# Designing a helical minibinder against a fructose-specific IIABC component

The target is the PTS system fructose-specific IIABC component from Francisellaceae, and the binder is a 93-residue minibinder.

Target sequence: MNLKALIDKKNIILNLNIESKKRLIEFFANRIADTYPDVSEDLVLKNIYKRERIGNTYIGKNIYIPHCRVENLMTTRLIIVTLKNSYYDDSVNDDIKIAVGVFFPENISTIHMELLKQLALYLKEDKIQQYFQSAENSEDLYNLIINPSNE

Starting binder sequence: SQEEELEELLEEAQDLADSIKMESIKKKFDGSMDDDTYKIIKFLYNIAIEQLSEIEDIIDNNDDFSSGTSSKGIAILKLIIKIMKLIKKIVSN

A model of the two together, with the target as the first chain:
Amino acid sequence: MNLKALIDKKNIILNLNIESKKRLIEFFANRIADTYPDVSEDLVLKNIYKRERIGNTYIGKNIYIPHCRVENLMTTRLIIVTLKNSYYDDSVNDDIKIAVGVFFPENISTIHMELLKQLALYLKEDKIQQYFQSAENSEDLYNLIINPSNE
Amino acid sequence: SQEEELEELLEEAQDLADSIKMESIKKKFDGSMDDDTYKIIKFLYNIAIEQLSEIEDIIDNNDDFSSGTSSKGIAILKLIIKIMKLIKKIVSN
């Protein structure tokens, strides 16, 4: 899987000091709208919660993949967060430590479900998941992500 | 026709979704399925339901679905059905 086109280096945020699902979702909505000026923060926030009502996007191993469609976003974008301290999420009966936000354009596509599947499988690989949990440098994590074939 | 195929696939996907409950998936997880596998299957079910809901909304809100998006809708529904049939087989065994 090649994530290079989907992620900007500045949208890899390590050791974020947030201790609740509400604050984490608010952070994602704020960050995507801050990065892309035509995007409405309030609409992203509502769309993430609307998606959450369908069913959680927890994949195990303390990894959460919040996602939604975003009006005025031209291409799919990722925002990667690791938390300074995990928080417990009652809805999944587990701790959350890593969150990878995925923000899609509004147009439906056969590739969106495939991307989410491939991302979940990537993040569950033991070495990838452990690297994300221990990363202290966003540049190093970025370089890992854009070079999927070896390390 | 594509419109007839789209409607047939939508009904099939909706029927599969109704017959697969999250409770059924949880009940199958009685120590015979490891937790990691269960969580991935649950994740796949949830994103399939998400895509199905989006297609339903498009059809309900727009007659223009037939003009260029029907073949894309058909492709997405076929993928949803494939995933749900696999999940249903696992839950039934």

Every structure and every outcome described here is computed by a prediction model; none has been tested at the bench.

## 1. Phe43→Val

The first variant makes a single swap in the binder's third helix, Phe43→Val, and it scores far below the baseline, which here is the starting design. The baseline therefore stays as it was.

In the baseline, Phe43 is buried among target residues Thr57, Ile59, Ile65, Leu116 and Ala120, a mostly nonpolar pocket formed by loops and a helix. With valine in place, the model no longer places the residue reliably, so there are no new contacts to read. A likely reason is size: valine is nonpolar too, but it is much smaller than phenylalanine and has no aromatic ring, so it probably cannot fill the same space.

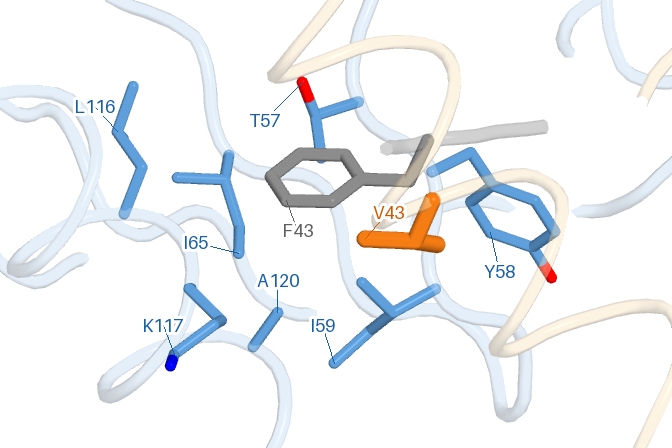
Close-up of Phe43→Val, with the old side chain in gray, the new one in orange and target residues Thr57, Tyr58, Ile59, Ile65, Leu116, Lys117 and Ala120 in blue. Dashes in these pictures mark polar contacts in a single prediction; the description keeps to bonds found in a majority of the models.

## 2. Lys39→Leu

One helix turn earlier, this variant carries the swap Lys39→Leu. It outperforms the baseline in silico, so Leu39 is carried forward and the design containing it becomes the new baseline.

Lys39 had rested against Tyr58 and Gly60 in a target loop, without forming any salt bridge. Leu39 keeps Tyr58 and exchanges Gly60 for Ile59. An uncharged, greasy side chain plausibly suits an aromatic ring and an isoleucine better than a lysine does. Elsewhere, binder Glu50 gains a hydrogen bond to target His112 and Gln51 gains contact with the same histidine, while Ile47 and Ile83 both lose touch with Met113.

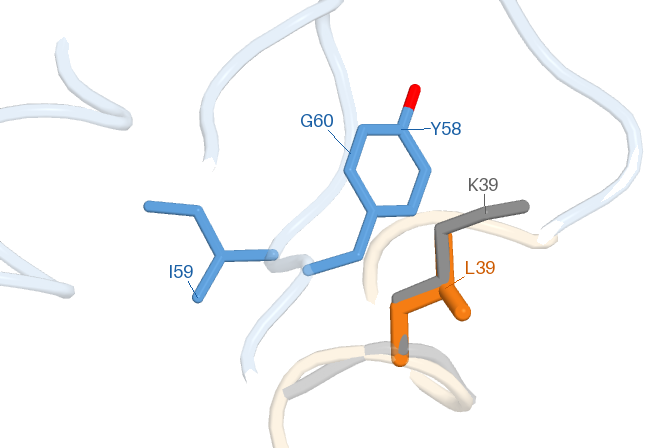
Close-up of Lys39→Leu beside target residues Tyr58, Ile59 and Gly60.

## 3. Leu79→Val

This variant moves to the binder's fourth helix with the swap Leu79→Val. It ranks worse than the baseline, and Leu79 is kept.

Leu79 lies against Met113 and Glu114 on a target helix. The shorter Val79 gives up both and meets Thr110 instead. Changes also appear at a distance: Asp36 and Ile40 lose their contacts with Lys124, and Glu50 loses its hydrogen bond to His112, although Ile83 picks up Met113. With shifts in so many places, the contacts do not single out a cause for the lower rank.

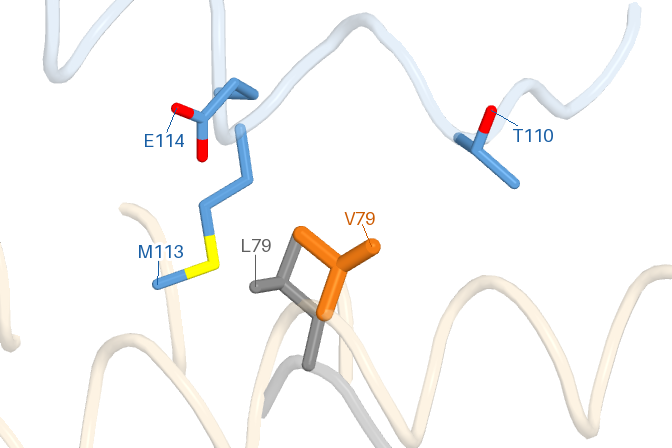
Close-up of Leu79→Val beside target residues Thr110, Met113 and Glu114.

## 4. Glu50→Gln

Here the swap is Glu50→Gln, in the middle of the third helix. The variant is computed to be strongly unfavorable, and the baseline keeps Glu50.

Glu50 is the busiest polar residue in the interface. It forms a salt bridge with target Arg51, hydrogen-bonds to His67 and His112, and also lies against Ile54. Gln50 retains only the Ile54 contact. Glutamine is nearly the same size as glutamate but carries no charge, so it cannot form a salt bridge with Arg51. The missing negative charge is therefore a reasonable explanation for the large drop.

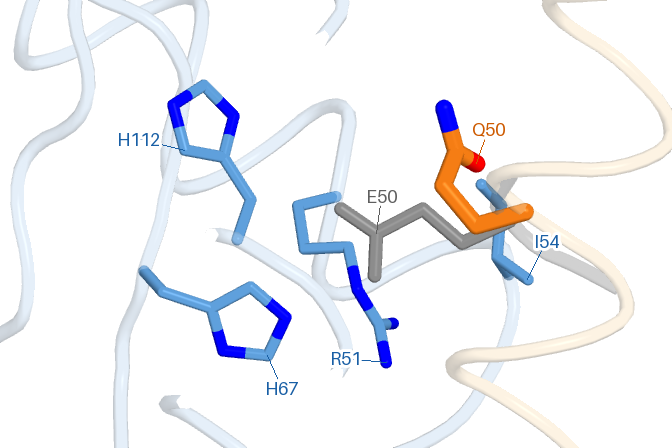
Close-up of Glu50→Gln beside target residues Arg51, Ile54, His67 and His112.

## 5. Leu39→Lys, Ile47→Val and Glu50→Asp

Three swaps in the third helix come together in this variant: Leu39→Lys, Ile47→Val and Glu50→Asp. The combination underperforms the baseline in silico and is set aside.

Lys39 returns to Tyr58 and Gly60, this time with a salt bridge to target Asp94. Val47 still reaches Leu116 and adds Met113. Asp50 stays near Arg51 and Ile54 but loses the salt bridge to Arg51 and both histidine hydrogen bonds. Aspartate has the same charge as glutamate on a shorter side chain, so reach may matter here as well as charge. Because the three swaps were made at once, however, the deficit cannot be assigned to any one of them.

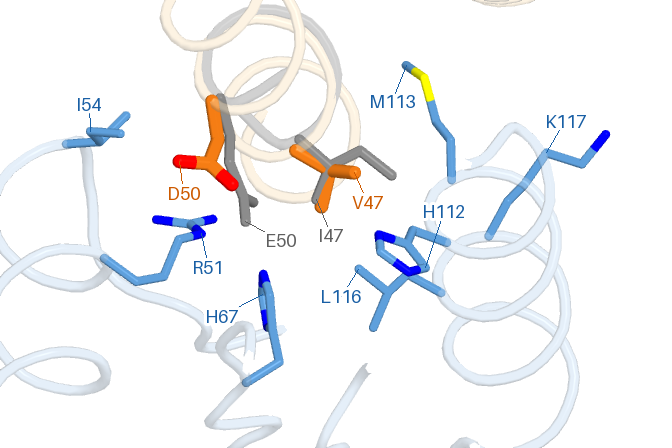
Close-up of Glu50→Asp and Ile47→Val beside target residues Arg51, Ile54, His67, His112, Met113, Leu116 and Lys117.

## 6. Leu39→Val, Ile49→Val and Glu54→Met

This variant combines Leu39→Val, Ile49→Val and Glu54→Met, all in the third helix. It ranks far worse than the baseline, which is left unchanged.

Val39 touches the same two residues as Leu39, Tyr58 and Ile59. Val49 has only a faint contact with Ile54, where Ile49 had a firmer one. The clearest local change is at position 54: Glu54 forms a salt bridge with target Arg69, while Met54 merely lies against that arginine and loses Ile108. An uncharged methionine cannot replace the salt bridge, which may be part of the problem. Asp36 also loses its salt bridges to Lys61 and Lys124, and the variant does not separate these effects.

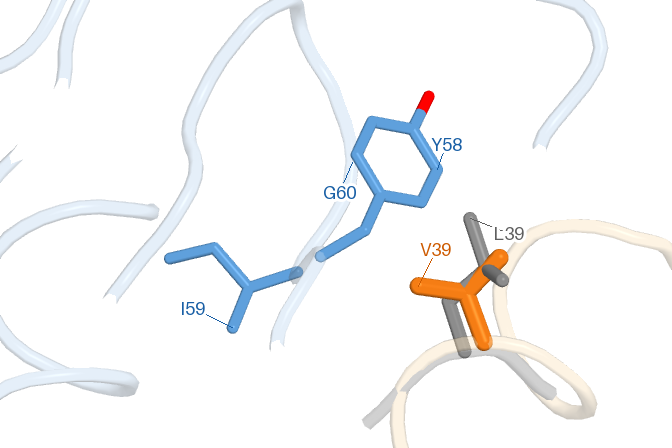
Close-up of Leu39→Val beside target residues Tyr58, Ile59 and Gly60.

## 7. Ile83→Phe

In the fourth helix, the swap is Ile83→Phe. The variant scores level with the baseline, and Ile83 stays.

Ile83 has only a marginal contact with target Met113, whereas the larger, aromatic Phe83 sits firmly against it. Ile47 also gains Met113, and Ile40 gains Ile59 and Ala120, but Leu79 loses its own hold on Met113. One inference is that these gains and losses roughly cancel: several binder residues share the same methionine, so a better contact from one may add little overall.

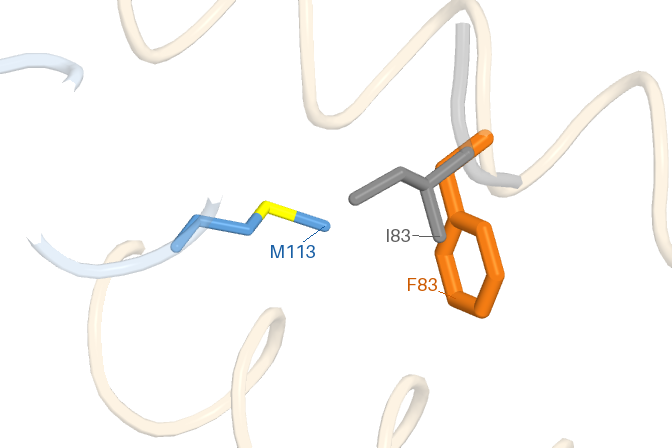
Close-up of Ile83→Phe beside target residue Met113.

## 8. Asp36→Glu, Glu50→Arg and Leu79→Phe

This variant joins Asp36→Glu, Glu50→Arg and Leu79→Phe, spanning both interface helices. It is expected to hurt binding badly, and none of the three swaps is kept.

In the baseline, Asp36 forms salt bridges with target Lys61 and Lys124, Glu50 engages Arg51, His67 and His112, and Leu79 covers Met113 and Glu114. In the variant, none of the three new residues is placed with enough confidence to describe its contacts. Arg50 is the most suspect on chemical grounds, since it puts a positive charge where the baseline pairs a negative one with Arg51. That remains an inference, because the swaps were not tried separately here.

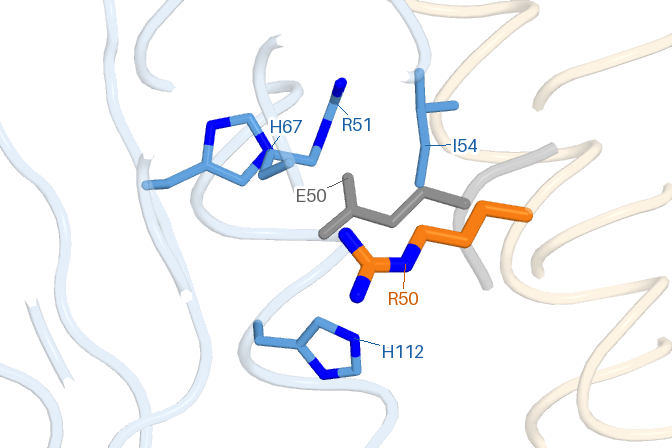
Close-up of Glu50→Arg beside target residues Arg51, Ile54, His67 and His112.

## 9. Leu79→Asn

The single swap Leu79→Asn makes no real difference to the predicted rank, and the baseline keeps its leucine.

Leu79 rests against Met113 and Glu114, while the polar Asn79 makes only weak contact with Thr110 and Met113. Around it, Ile47 and Ile83 both gain Met113, and Lys72 loses Ile108. The neighbors' new contacts may compensate for the weaker one at position 79. This result also warns against a simple rule that the position needs a greasy side chain: valine there ranked worse, yet asparagine holds level, and the contacts do not fully explain why.

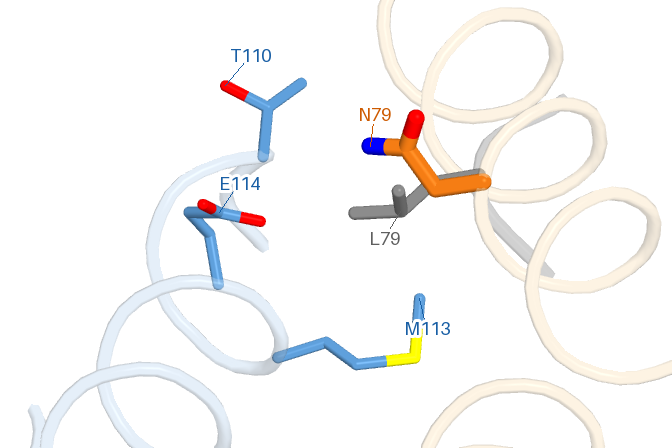
Close-up of Leu79→Asn beside target residues Thr110, Met113 and Glu114.

## 10. Asp36→Ala, Ala75→Val and Ile76→His

Asp36→Ala in the third helix is combined with Ala75→Val and Ile76→His in the fourth. The variant falls far below the baseline, so all three original residues remain.

The fourth helix appears to gain contacts. Val75 meets Thr110 more firmly than Ala75 did, and His76 keeps Ile108, Ser109 and Thr110 while its side chain adds hydrogen bonds to the backbone of Ser109 and Thr110. At the other end, Ala36 still touches Lys124 but forms no salt bridge to it or to Lys61, as expected for an uncharged side chain. Glu50 also loses its hydrogen bond to His112, and Glu54 loses its packing against Arg69. The lost charge at position 36 may contribute, but the combination leaves its share unknown.

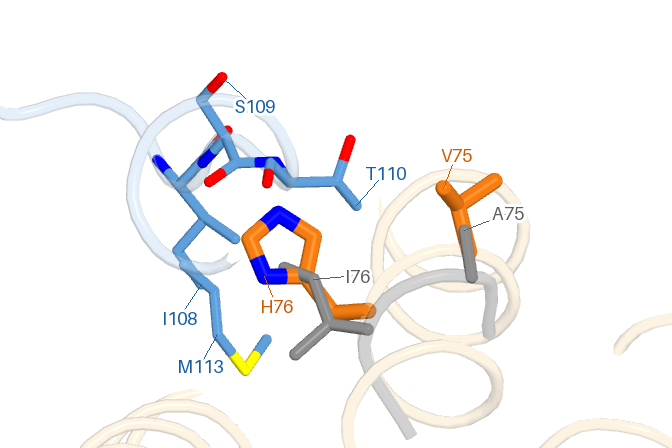
Close-up of Ile76→His and Ala75→Val beside target residues Ile108, Ser109, Thr110 and Met113.

## 11. Asp36→Glu, Asp57→Glu and Ile80→Ala

This variant brings together Asp36→Glu, Asp57→Glu and Ile80→Ala. It ranks better than the baseline, so all three swaps are carried forward with Leu39 into a new baseline.

Glu36 keeps the salt bridge to Lys61 but gives up the one to Lys124. Asp57, near the end of the third helix, had no lasting contact with the target; Glu57 forms a salt bridge with Lys50. Ala80, though smaller than isoleucine, still touches Met113, and nearby Ile76 now reaches that residue too. The new salt bridge at position 57 is an appealing explanation, since a longer acidic side chain can reach farther toward a lysine. Still, the improvement belongs to the set, not to any proven member of it.

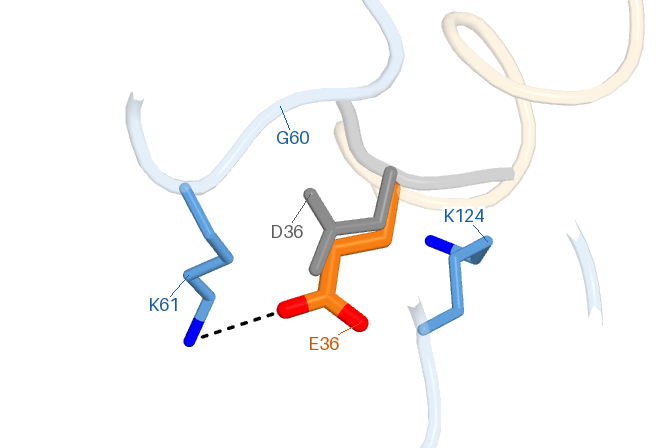
Close-up of Asp36→Glu beside target residues Gly60, Lys61 and Lys124.

## 12. Gln51→Met

The swap Gln51→Met, next to Glu50 in the third helix, is computed to be highly unfavorable. Gln51 remains in the baseline.

Gln51 hydrogen-bonds to target His112 and lies against both His112 and Met113. Met51 keeps only Met113. Glu50 loses its hydrogen bond and its packing with His112 as well, so this histidine is left with less support from both residues. Methionine's nonpolar side chain is a poor stand-in for glutamine's hydrogen-bonding amide, which probably accounts for at least some of the drop.

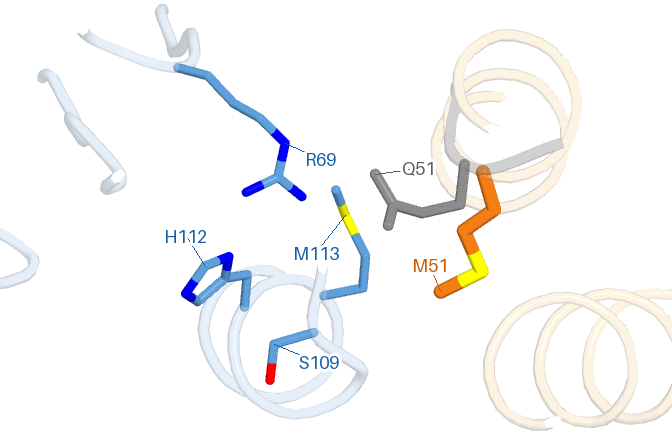
Close-up of Gln51→Met beside target residues Arg69, Ser109, His112 and Met113.

## 13. Leu39→Tyr, Asn46→Gly and Ile47→Val

Three third-helix swaps, Leu39→Tyr, Asn46→Gly and Ile47→Val, make up this variant. It scores below the baseline and is not adopted.

Tyr39 keeps Tyr58 and Ile59 and adds Gly60, while Val47 keeps Leu116 and adds Met113. Gly46 is the clearest local loss. The side chain of Asn46 hydrogen-bonds to the backbone of target Asn56, and glycine has no side chain to do so. Lys42 partly steps in with hydrogen bonds to Asn56 and to the backbone of Tyr58, but the hydrogen bonds from Glu50 and Gln51 to His112 disappear. The loss at position 46 is a plausible contributor, not an isolated cause.

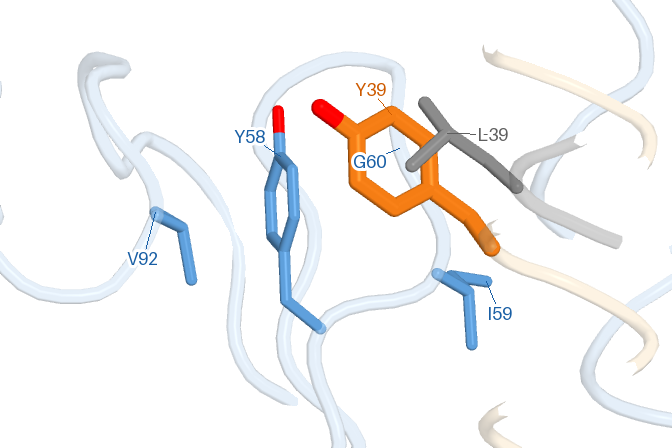
Close-up of Leu39→Tyr beside target residues Tyr58, Ile59, Gly60 and Val92.

## 14. Leu39→Tyr

Now Leu39→Tyr is made alone. The variant performs on a par with the baseline, and Leu39 is retained.

Tyr39 again meets Tyr58, Ile59 and Gly60, one residue more than Leu39 does. Ile47 also gains Met113, and Glu54 gains Ile108. Leucine and tyrosine both offer nonpolar surface, which may be why this loop accepts either. The result also sheds light on the previous variant: since Tyr39 alone costs nothing noticeable, the deficit there more likely involves Asn46→Gly, Ile47→Val or the way the swaps act together.

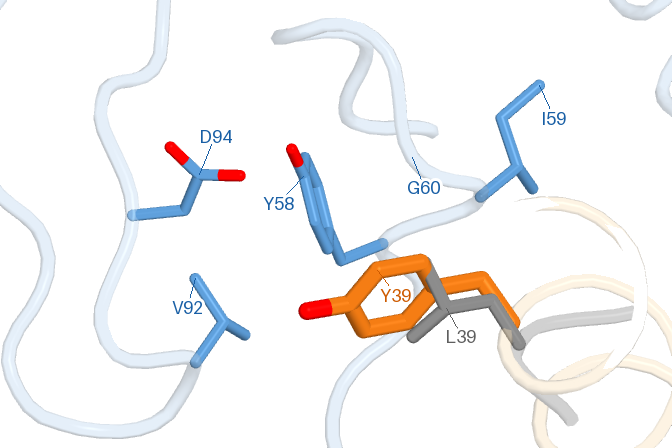
Close-up of Leu39→Tyr made alone, beside target residues Tyr58, Ile59, Gly60, Val92 and Asp94.

## 15. Glu50→Met, Ile58→Glu and Ala75→Leu

This variant carries Glu50→Met and Ile58→Glu in the third helix and Ala75→Leu in the fourth. It ranks far worse than the baseline, which does not change.

Glu50 brings its salt bridge to Arg51 and hydrogen bonds to His67 and His112, Ile58 lies against Ile108, and Ala75 only grazes Thr110. None of the replacements is positioned reliably, so their contacts cannot be compared. Met50 lacks the charge needed to pair with Arg51, and Glu58 places a charge where a nonpolar residue had met an isoleucine. Either could plausibly hurt, but the variant cannot apportion the loss.

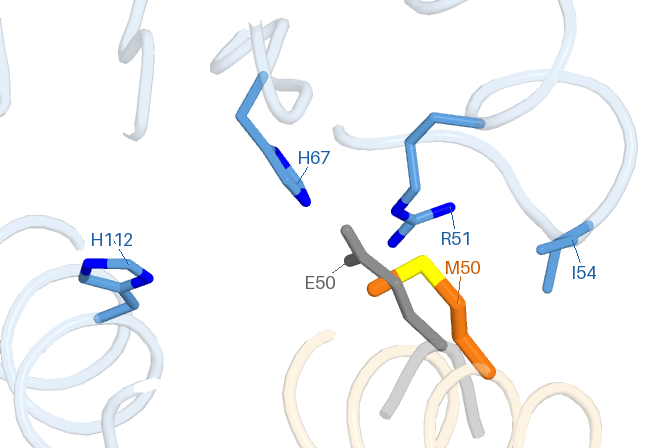
Close-up of Glu50→Met beside target residues Arg51, Ile54, His67 and His112.

## 16. Ile83→Phe on the updated baseline

Ile83→Phe is made again, this time alongside Glu36, Glu57 and Ala80. It is neither a predicted gain nor a predicted loss, and Ile83 stays.

Phe83 now sits against both Met113 and Lys117, where Ile83 has only a slight contact with Met113, and Ile40 gains Ala120. The larger aromatic side chain finds more to touch, yet the rank does not move. These extra contacts, at the edge of the interface, may simply be worth little.

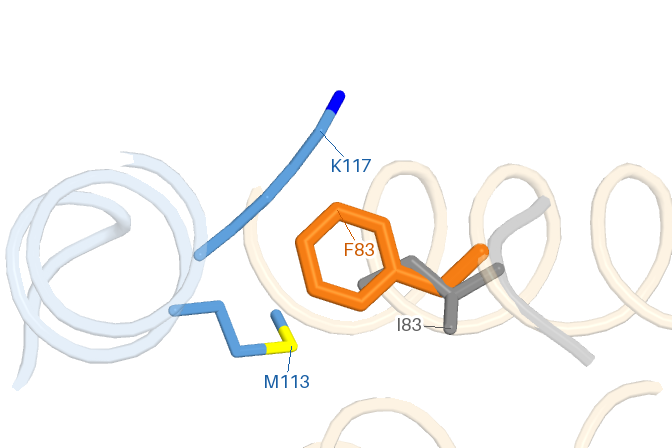
Close-up of Ile83→Phe on the updated baseline, beside target residues Met113 and Lys117.

## The final design

The best design overall is the baseline reached with Asp36→Glu, Asp57→Glu and Ile80→Ala, added to Lys39→Leu. It ranks far better than the starting design, and its interface is predicted with confidence.

Final binder sequence: SQEEELEELLEEAQDLADSIKMESIKKKFDGSMDDETYLIIKFLYNIAIEQLSEIEEIIDNNDDFSSGTSSKGIAILKLAIKIMKLIKKIVSN

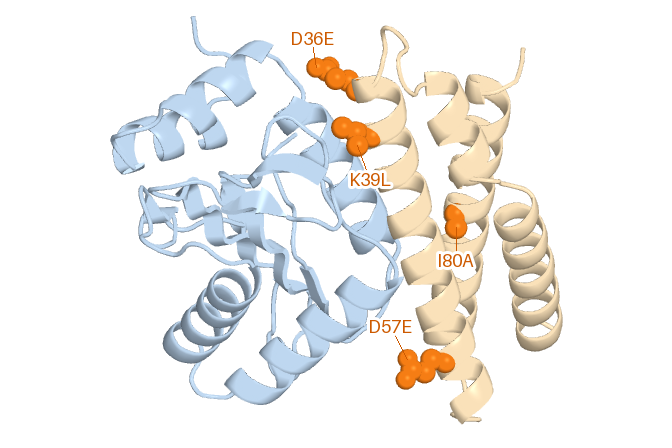
The whole final complex, with the target in pale blue, the binder in pale orange and the side chains that differ from the start shown as orange spheres.

## What this target wants from a binder

The predictions favor a third helix that pairs one large aromatic anchor with a row of well-placed polar and acidic side chains. Position 43 favors phenylalanine, which fills the pocket around Ile59, Ile65, Leu116 and Ala120; valine is predicted to be far too little. Position 50 favors glutamate, which serves Arg51, His67 and His112 together. Glutamine alone is strongly unfavorable there, and the variants containing aspartate, arginine or methionine also rank lower, though each carried other swaps. Position 51 favors glutamine for its hydrogen bond to His112, and methionine is a poor substitute.

The target also presents several basic residues, and acidic side chains suit them: residue 36 toward Lys61, residue 54 toward Arg69 and residue 57 toward Lys50. Support for these three is less direct, because each was changed only in company. The same caution applies to Asn46, whose side chain holds the backbone of Asn56. At position 39, beside Tyr58 and Ile59, leucine is predicted to improve on lysine, and tyrosine does about as well as leucine.

The fourth helix is more forgiving in places. Around Met113, position 83 accepts isoleucine or phenylalanine, and position 79 accepts leucine or asparagine but not valine, a pattern the contacts leave unexplained. Alanine at position 80 is compatible with the best design.

What the predictions advise against, then, is shrinking the Phe43 anchor, removing the charge at Glu50 or trading Gln51's polarity for grease. They also suggest that adding contact at the edge, as Phe83 does, is no substitute for keeping that central network intact.